Engineer: What surface does this 65-residue minibinder cover on its target, a NUDIX hydrolase from Chloroflexota?

Target sequence: MQIQNRKSKIVNRKSNCPYAVRAVLVDGKHILFIHHNCHDPGLFDKWTFPGGRLDPDEIDPLTALHREMREELSVEIEVLSELGVFYSRSGLDYTIFVARPLGPLGPLKSDEIREVAWLTPAEVYEWHLREKLQFGFEMNVVLAYLKQMKQ

Starting binder: RRRRSSSDRYDFDADEFDEDFREVLLDYLRELNIEHNSDVDIDDMSWEDLHKILLKYLRESWDNL

Predicted structure:
């Protein structure tokens, strides 16, 4: 029934099912970022990785990841690795994967995405410093990715 | 906090991107085994110096691949 009584009354669930999934989607030296078309004051005009929340009955984060890439970017992907779990400032957990597109991006989906940008790690860091990124942890994610590549 | 004019190339606010990012950055730089040309130990470097080192490395490493 309940797992933890008082530890996290906040949205953070302690099962192995993350709140959301996102992809470090790579093409050569570039990483894809999306520009949100969200009217939430804190998220408007911010950039982050593609992905989103699990559907209510989804229990496999990889299923959710493939679905989100199809919905948002009209693209099939190959998942290359998992970078782990990252937390928003409010404590929501995101499981983030490294993936590559299996073809060119198709039409951007819906009202959620205005545009995309392919950034080098240096450009991500510059955008982090200018507070253009939605979560703030995106540069931590990129550093984790670069660490994986080096080993 | 108001919109900042460009007094430098980077408008950096260390208080907002606090100790958690600093530790991730230091861990990354140690794992790269980077020998920096500074008299100051990496653990004691200012934020300004740390971001310059990281940015230089990111640009140079990517260019060499």
């Amino acid at each position: 029934m309940q797992i933890q009584n008082r530890k996290s009354k906040i949205v953070n669930r302690k099962s192995n099912c993350p709140y959301a999934v996102r992809a470090v989607l790579v093409d050569g030296k570039h990483i894809l970022f999306i520009h949100h078309n969200c009217h939430d004051p804190g998220l408007f005009d911010k950039w982050t990785f593609p992905g989103g929340r699990l559907d209510p009955d989804e229990i496999d984060p990889l299923t959710a990841l493939h679905r989100e890439m199809r919905e948002e970017l009209s693209v099939e992907i190959e998942v290359l690795s998992e970078l782990g779990v990252f937390y928003s400032r409010s404590g929501l957990d995101y499981t983030i994967f490294v993936a590559r597109p299996l073809g060119p991006l198709g039409p951007l989906k819906s009202d959620e995405i205005r545009e995309v940008a392919w950034l080098t790690p240096a450009e991500v860091y510059e955008w982090h410093l200018r507070e253009k990124l939605q979560f703030g942890f995106e540069m931590n994610v990129v550093l984790a990715y670069l660490k994986q590549m080096k080993q | 906090r108001r919109r900042r004019s460009s007094s430098d190339r980077y408008d950096f606010d260390a208080d907002e991107f606090d100790e958690d990012f600093r530790e991730v950055l230091l861990d990354y730089l140690r794992e790269l085994n980077i020998e920096h040309n500074s008299d100051v130990d990496i653990d004691d470097m200012s934020w300004e110096d740390l971001h310059k080192i990281l940015l230089k490395y990111l640009r140079e490493s990517w260019d060499n691949l």

Analyst: The site is a mostly helical patch near the target's C-terminus, where aromatic and aliphatic side chains lie among charged ones. The starting binder has no reliable placement on it. Every structure and binding outcome here comes from computation, and none from measurement.

Engineer: In the first trial, should the binder replacements D13K+D63E go into affinity maturation?

Analyst: They are optional; predicted binding seems unaffected. A loop charge reverses and an acid in helix 2 lengthens, but the placement stays uncertain. The start remains the best design so far.

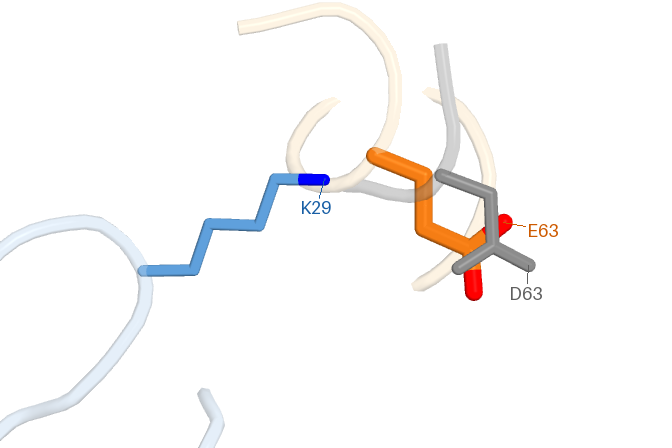
D63E is shown near target K29, with the old side chain gray, the new one orange and the target blue. In every panel, a dashed line is a polar contact in that particular model; the discussion ignores those that don't recur across predictions.

Engineer: Is D43E likely to hurt the interaction?

Analyst: No, the predicted interaction stays about the same. The longer loop acid makes no consistent contact with the target and is not kept.

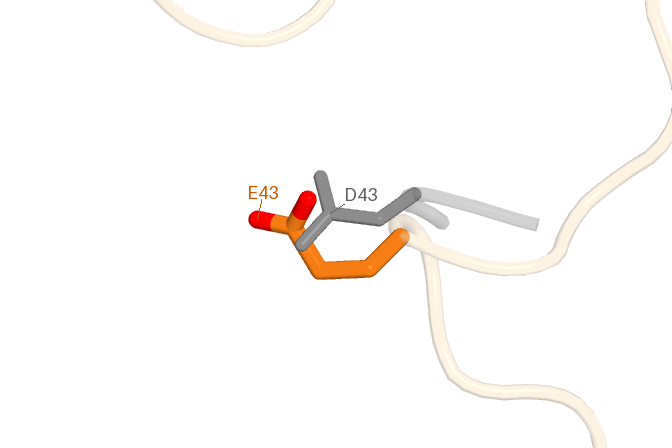
D43E is shown with no target residue near enough to draw.

Engineer: Does L32R+H51I+L54M reduce binding?

Analyst: Yes, it reduces predicted binding. Helix 1 trades a leucine for a charge, while helix 2 loses a histidine and gains a flexible methionine. Neither design settles clearly on the target, so contacts cannot explain the loss. The start stays.

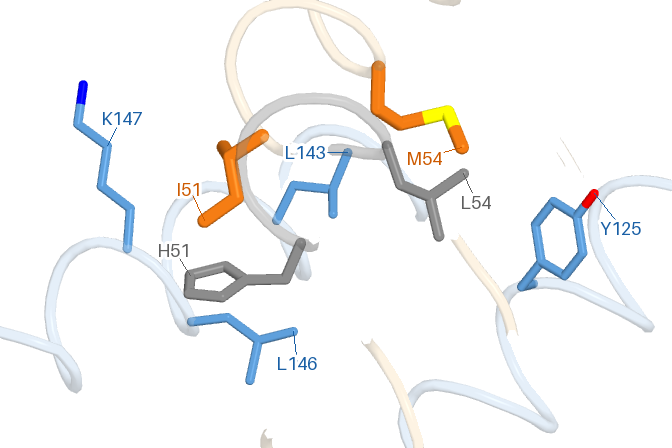
L54M and H51I are shown with target Y125, L143, L146 and K147, the old binder overlaid on the new pose.

Engineer: Does F17Q+W62E loosen the binder's hold?

Analyst: No, the modelled hold becomes firmer, making this the best design so far. The binder now has a defined placement. Its E62, in helix 2, rests against target K29, T120 and P121, and hydrogen-bonds to T120 and the backbone of A122. Its loop residue Q17 only grazes target R89, F135 and G136. A carboxylate can accept hydrogen bonds that tryptophan cannot, which plausibly suits this polar spot, though the trial does not separate the two replacements.

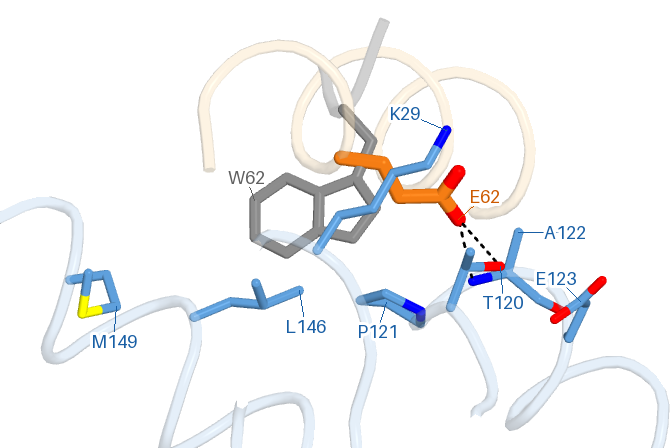
W62E is shown with target residues including K29, T120, P121 and A122.

Engineer: Should D13Y+L32R+L54R be added to that design?

Analyst: No; it seems to undermine predicted binding severely. Beforehand, binder L32 lies against target K150 and binder L54 against target Y125, while loop residue D13 just brushes target R89. Afterwards the placement is unreliable. Putting charges where two leucines supply nonpolar contact is a likely cause.

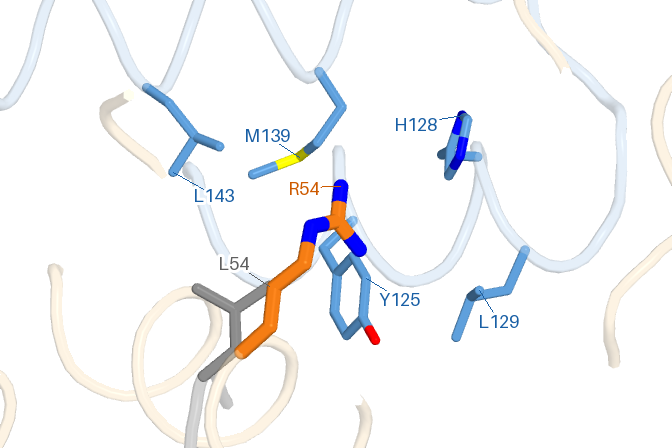
L54R is overlaid on the earlier pose beside target Y125, H128, L129, M139 and L143.

Engineer: Is V24I+H51F+E62L likely to hurt the interaction?

Analyst: Yes, it is predicted to hurt badly, and no clear placement survives. Binder H51 touches and hydrogen-bonds to target Y125, and phenylalanine cannot keep that bond. Leucine likewise cannot make the bonds of binder E62. V24, in helix 1, only skims target N140 and L143, so I suspect the lost polar groups most.

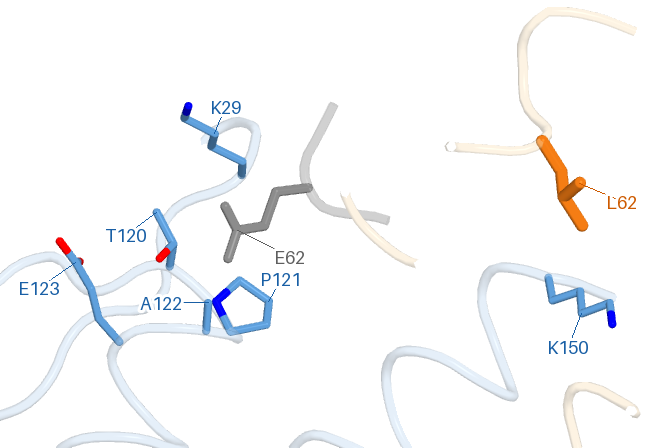
E62L is overlaid on the earlier pose near target K29, T120, P121 and A122.

Engineer: Does E62Y alone reduce binding?

Analyst: Yes, computed binding falls. The tyrosine touches target K29 and forms a backbone hydrogen bond with it, but the bonds to target T120 and A122 disappear. The binder also shifts, so its Y28 loses a hydrogen bond to the target L143 backbone and its L58 leaves target M139. A bulky ring apparently fits here less well than glutamate.

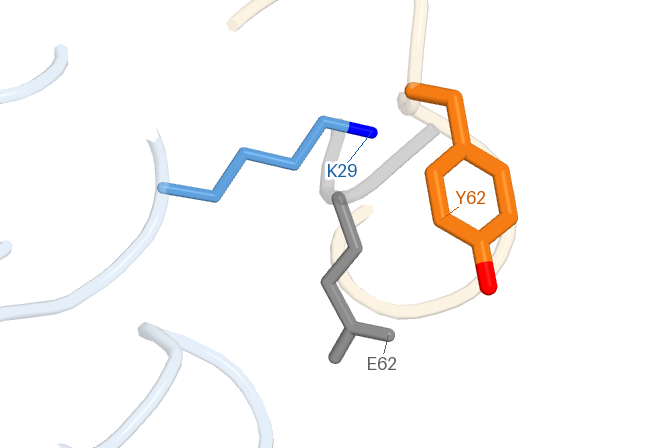
E62Y is shown with target K29, the old binder overlaid on the new pose.

Engineer: Does E62R weaken the hold?

Analyst: Yes, the predicted hold is reduced and the placement becomes uncertain. Arginine donates hydrogen bonds where glutamate accepts them, and it would bring positive charge near target K29. Being long and polar seems insufficient, so the binder keeps E62.

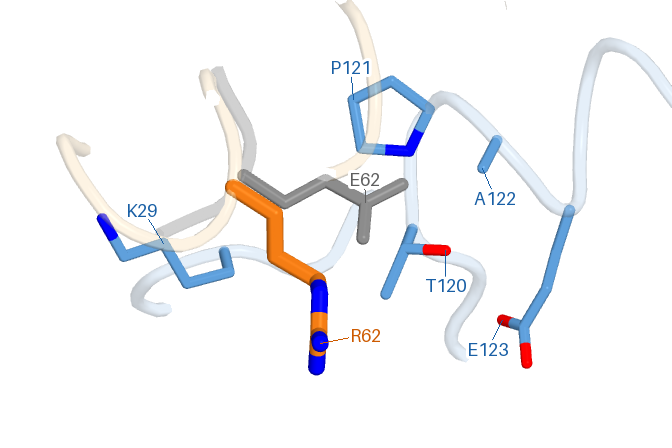
E62R is shown with target K29, T120, P121, A122 and E123.

Engineer: Should R59E+E62R go forward?

Analyst: No; it seems to undermine modelled binding. Swapping these helix 2 charges preserves the net charge but leaves no dependable placement. Binder R59 forms a salt bridge with target E126, which a glutamate would probably repel. Still, E62R is unfavorable alone, so the share due to R59E is unclear.

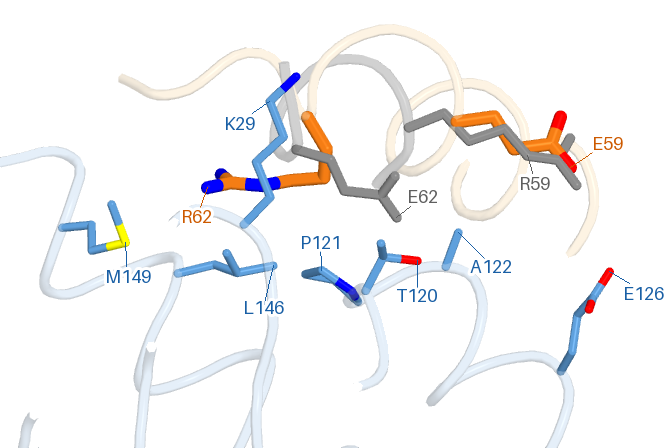
E62R and R59E are shown with target residues including K29, T120, A122 and E126.

Engineer: Is Y28F+L58Y+E62M likely to hurt the interaction?

Analyst: Yes, the expected damage is large, and the binder loses its defined placement. Its L58 nestles among target P121, A122, Y125 and M139, where tyrosine may be too big. Y28F removes the hydroxyl that bonds to the backbone of target L143 and K147, and E62M removes the carboxylate. Any of these could contribute.

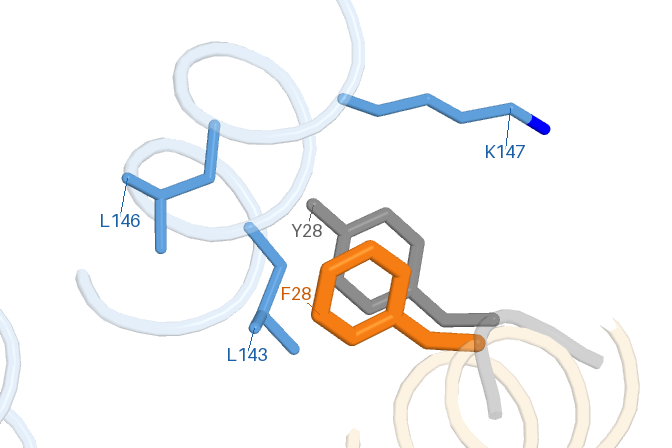
Y28F is shown with target L143, L146 and K147.

Engineer: Does L55K+E62Y reduce binding?

Analyst: Yes, predicted binding drops sharply, with no trustworthy placement left. Binder L55, in helix 2, normally lies against target Y125. The pair fares worse than E62Y alone, suggesting that lysine is a poor substitute for leucine beside that ring.

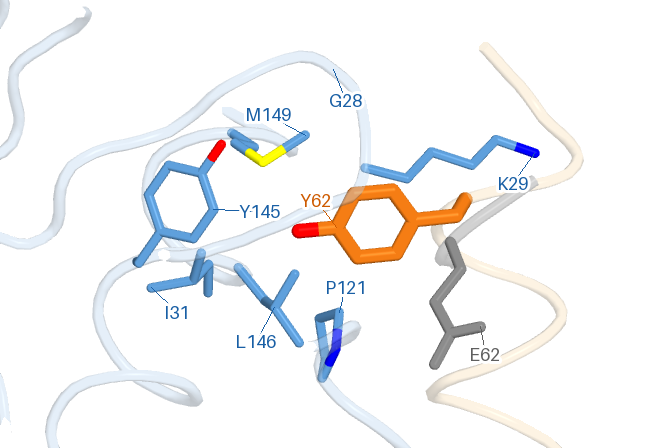
E62Y is shown with target residues including K29, P121, Y145, L146 and M149.

Engineer: Does L54M alone loosen the hold?

Analyst: No, the predicted hold becomes much firmer, and this is now the best design so far. Methionine contacts target Y125 as leucine does, but the binder shifts, bringing its L25 onto Y125 and its H51 onto target L129. Binder Y28 gives up its bond to target L143 and its packing against K147. The flexible, unbranched chain may let both helices settle around Y125. This same replacement belongs to the unfavorable L32R+H51I+L54M set, so a group's result can mislead about one member.

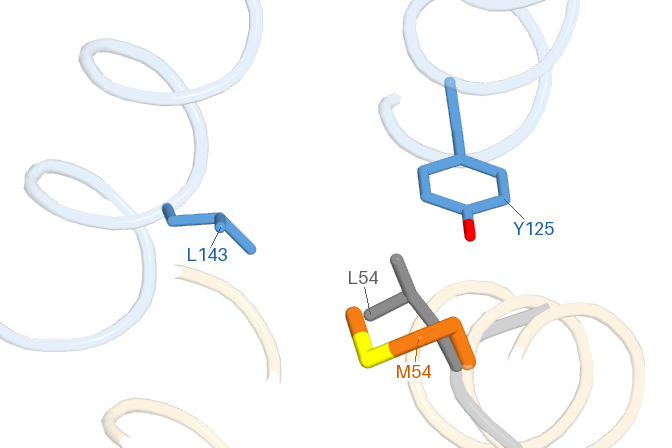
L54M is shown with target Y125 and L143.

Engineer: Should R59F+L65A join it?

Analyst: No; it seems to undermine predicted binding heavily. Binder F59 touches target A122 but forfeits the salt bridge to E126. The binder's terminal L65 reaches target K29, Y145, L146 and M149, whereas alanine reaches only K29. The binder moves, and its L55 leaves target A122. Both the lost charge pair and the smaller nonpolar cover may matter.

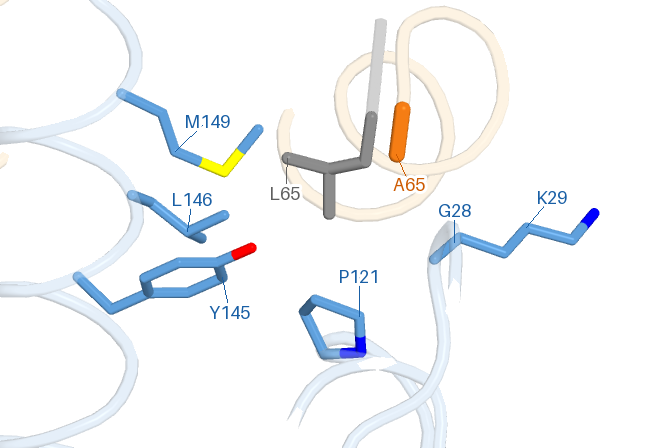
L65A is shown with target residues including K29, Y145, L146 and M149.

Engineer: Is Y10N likely to hurt the interaction?

Analyst: No, the computed interaction stays about the same. This loop tyrosine hardly reaches target E131, and asparagine makes no lasting contact, so there seems little to lose. The replacement is not kept.

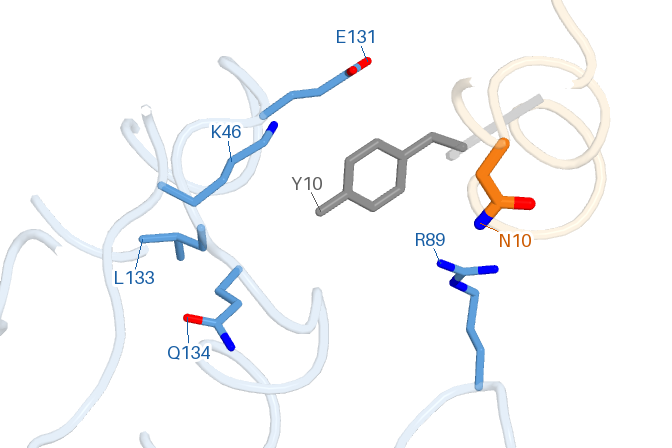
Y10N is shown with target K46, R89, E131, L133 and Q134.

Engineer: Does Y28E+E31M reduce binding?

Analyst: Yes, it reduces modelled binding. In helix 1, Y28 leans on target L143 and E31 forms a salt bridge with target K147. Both new side chains merely graze K147. As the binder shifts, its L32 leaves target K150 and its L55 leaves target A122. Moving the acid along the helix apparently cannot make up for the ring and the bridge.

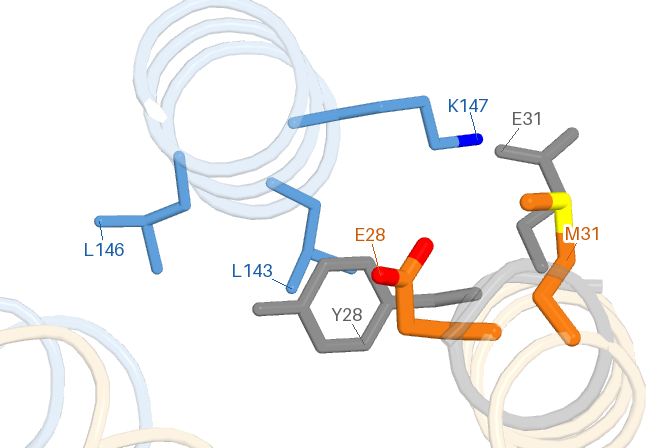
Y28E and E31M are shown with target L143, L146 and K147.

Engineer: Does Y10W+Y28F+S61N weaken the hold?

Analyst: No, the predicted hold becomes firmer, and all three carry forward. Binder F28 contacts target L143, L146 and K147, where tyrosine contacts only L143. Binder W10 still only brushes target E131, and N61 in helix 2 loses serine's contact with target L146.

The binder shifts too. Its E62 gains a salt bridge to target K29 while losing the T120 hydrogen bond and P121 contact. Its L65 gains target P121, and its L58 leaves target M139. Phenylalanine's broader nonpolar contact is a plausible cause, but Y28F is never isolated and also appears in an unfavorable set.

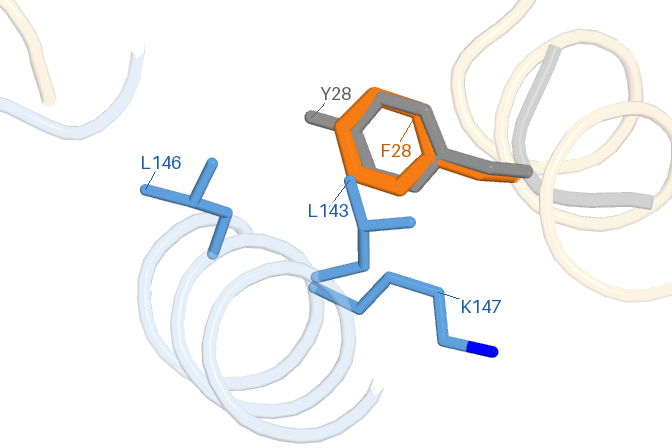
Y28F is shown beside target L143, L146 and K147.

Engineer: Which design is best overall?

Analyst: The one carrying Y10W+F17Q+Y28F+L54M+S61N+W62E. It is predicted to bind far better than the start, with a confidently modelled interface.

Final binder: RRRRSSSDRWDFDADEQDEDFREVLLDFLRELNIEHNSDVDIDDMSWEDLHKIMLKYLRENEDNL

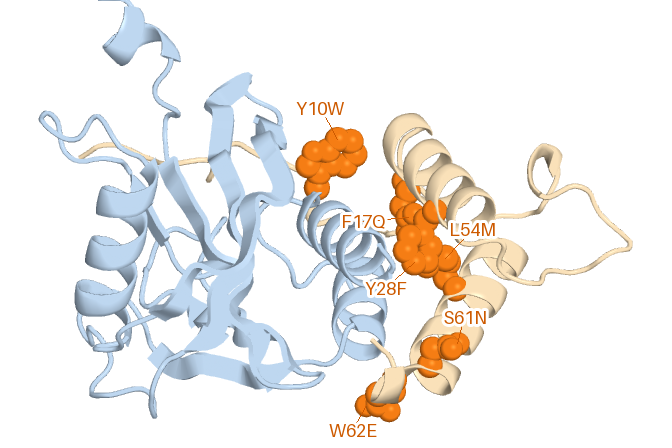
The final complex shows the target in pale blue and the binder in pale orange, with side chains that differ from the start as orange spheres.

Engineer: What does this target want from a binder?

Analyst: The predictions favor a largely nonpolar cradle around target Y125, built from binder F21, L25, M54, L55 and L58, with H51 adding a hydrogen bond. Methionine at 54 and glutamate at 62 have the clearest support from single replacements. Binder F28 and L65 extend the nonpolar cover over target L143, L146 and P121, while binder V24 meets target N140 and binder L32 meets target K147 and K150.

Around that core, they favor matched charges: binder E31 with target K147, binder R59 with target E126, and binder E62 with target K29. They disfavor tyrosine or arginine at binder position 62. Less certainly, since those replacements come in groups, they disfavor charges at 28, 32, 54 or 55, extra bulk at 58, a shorter side chain at 65, and losing H51 or the salt bridges.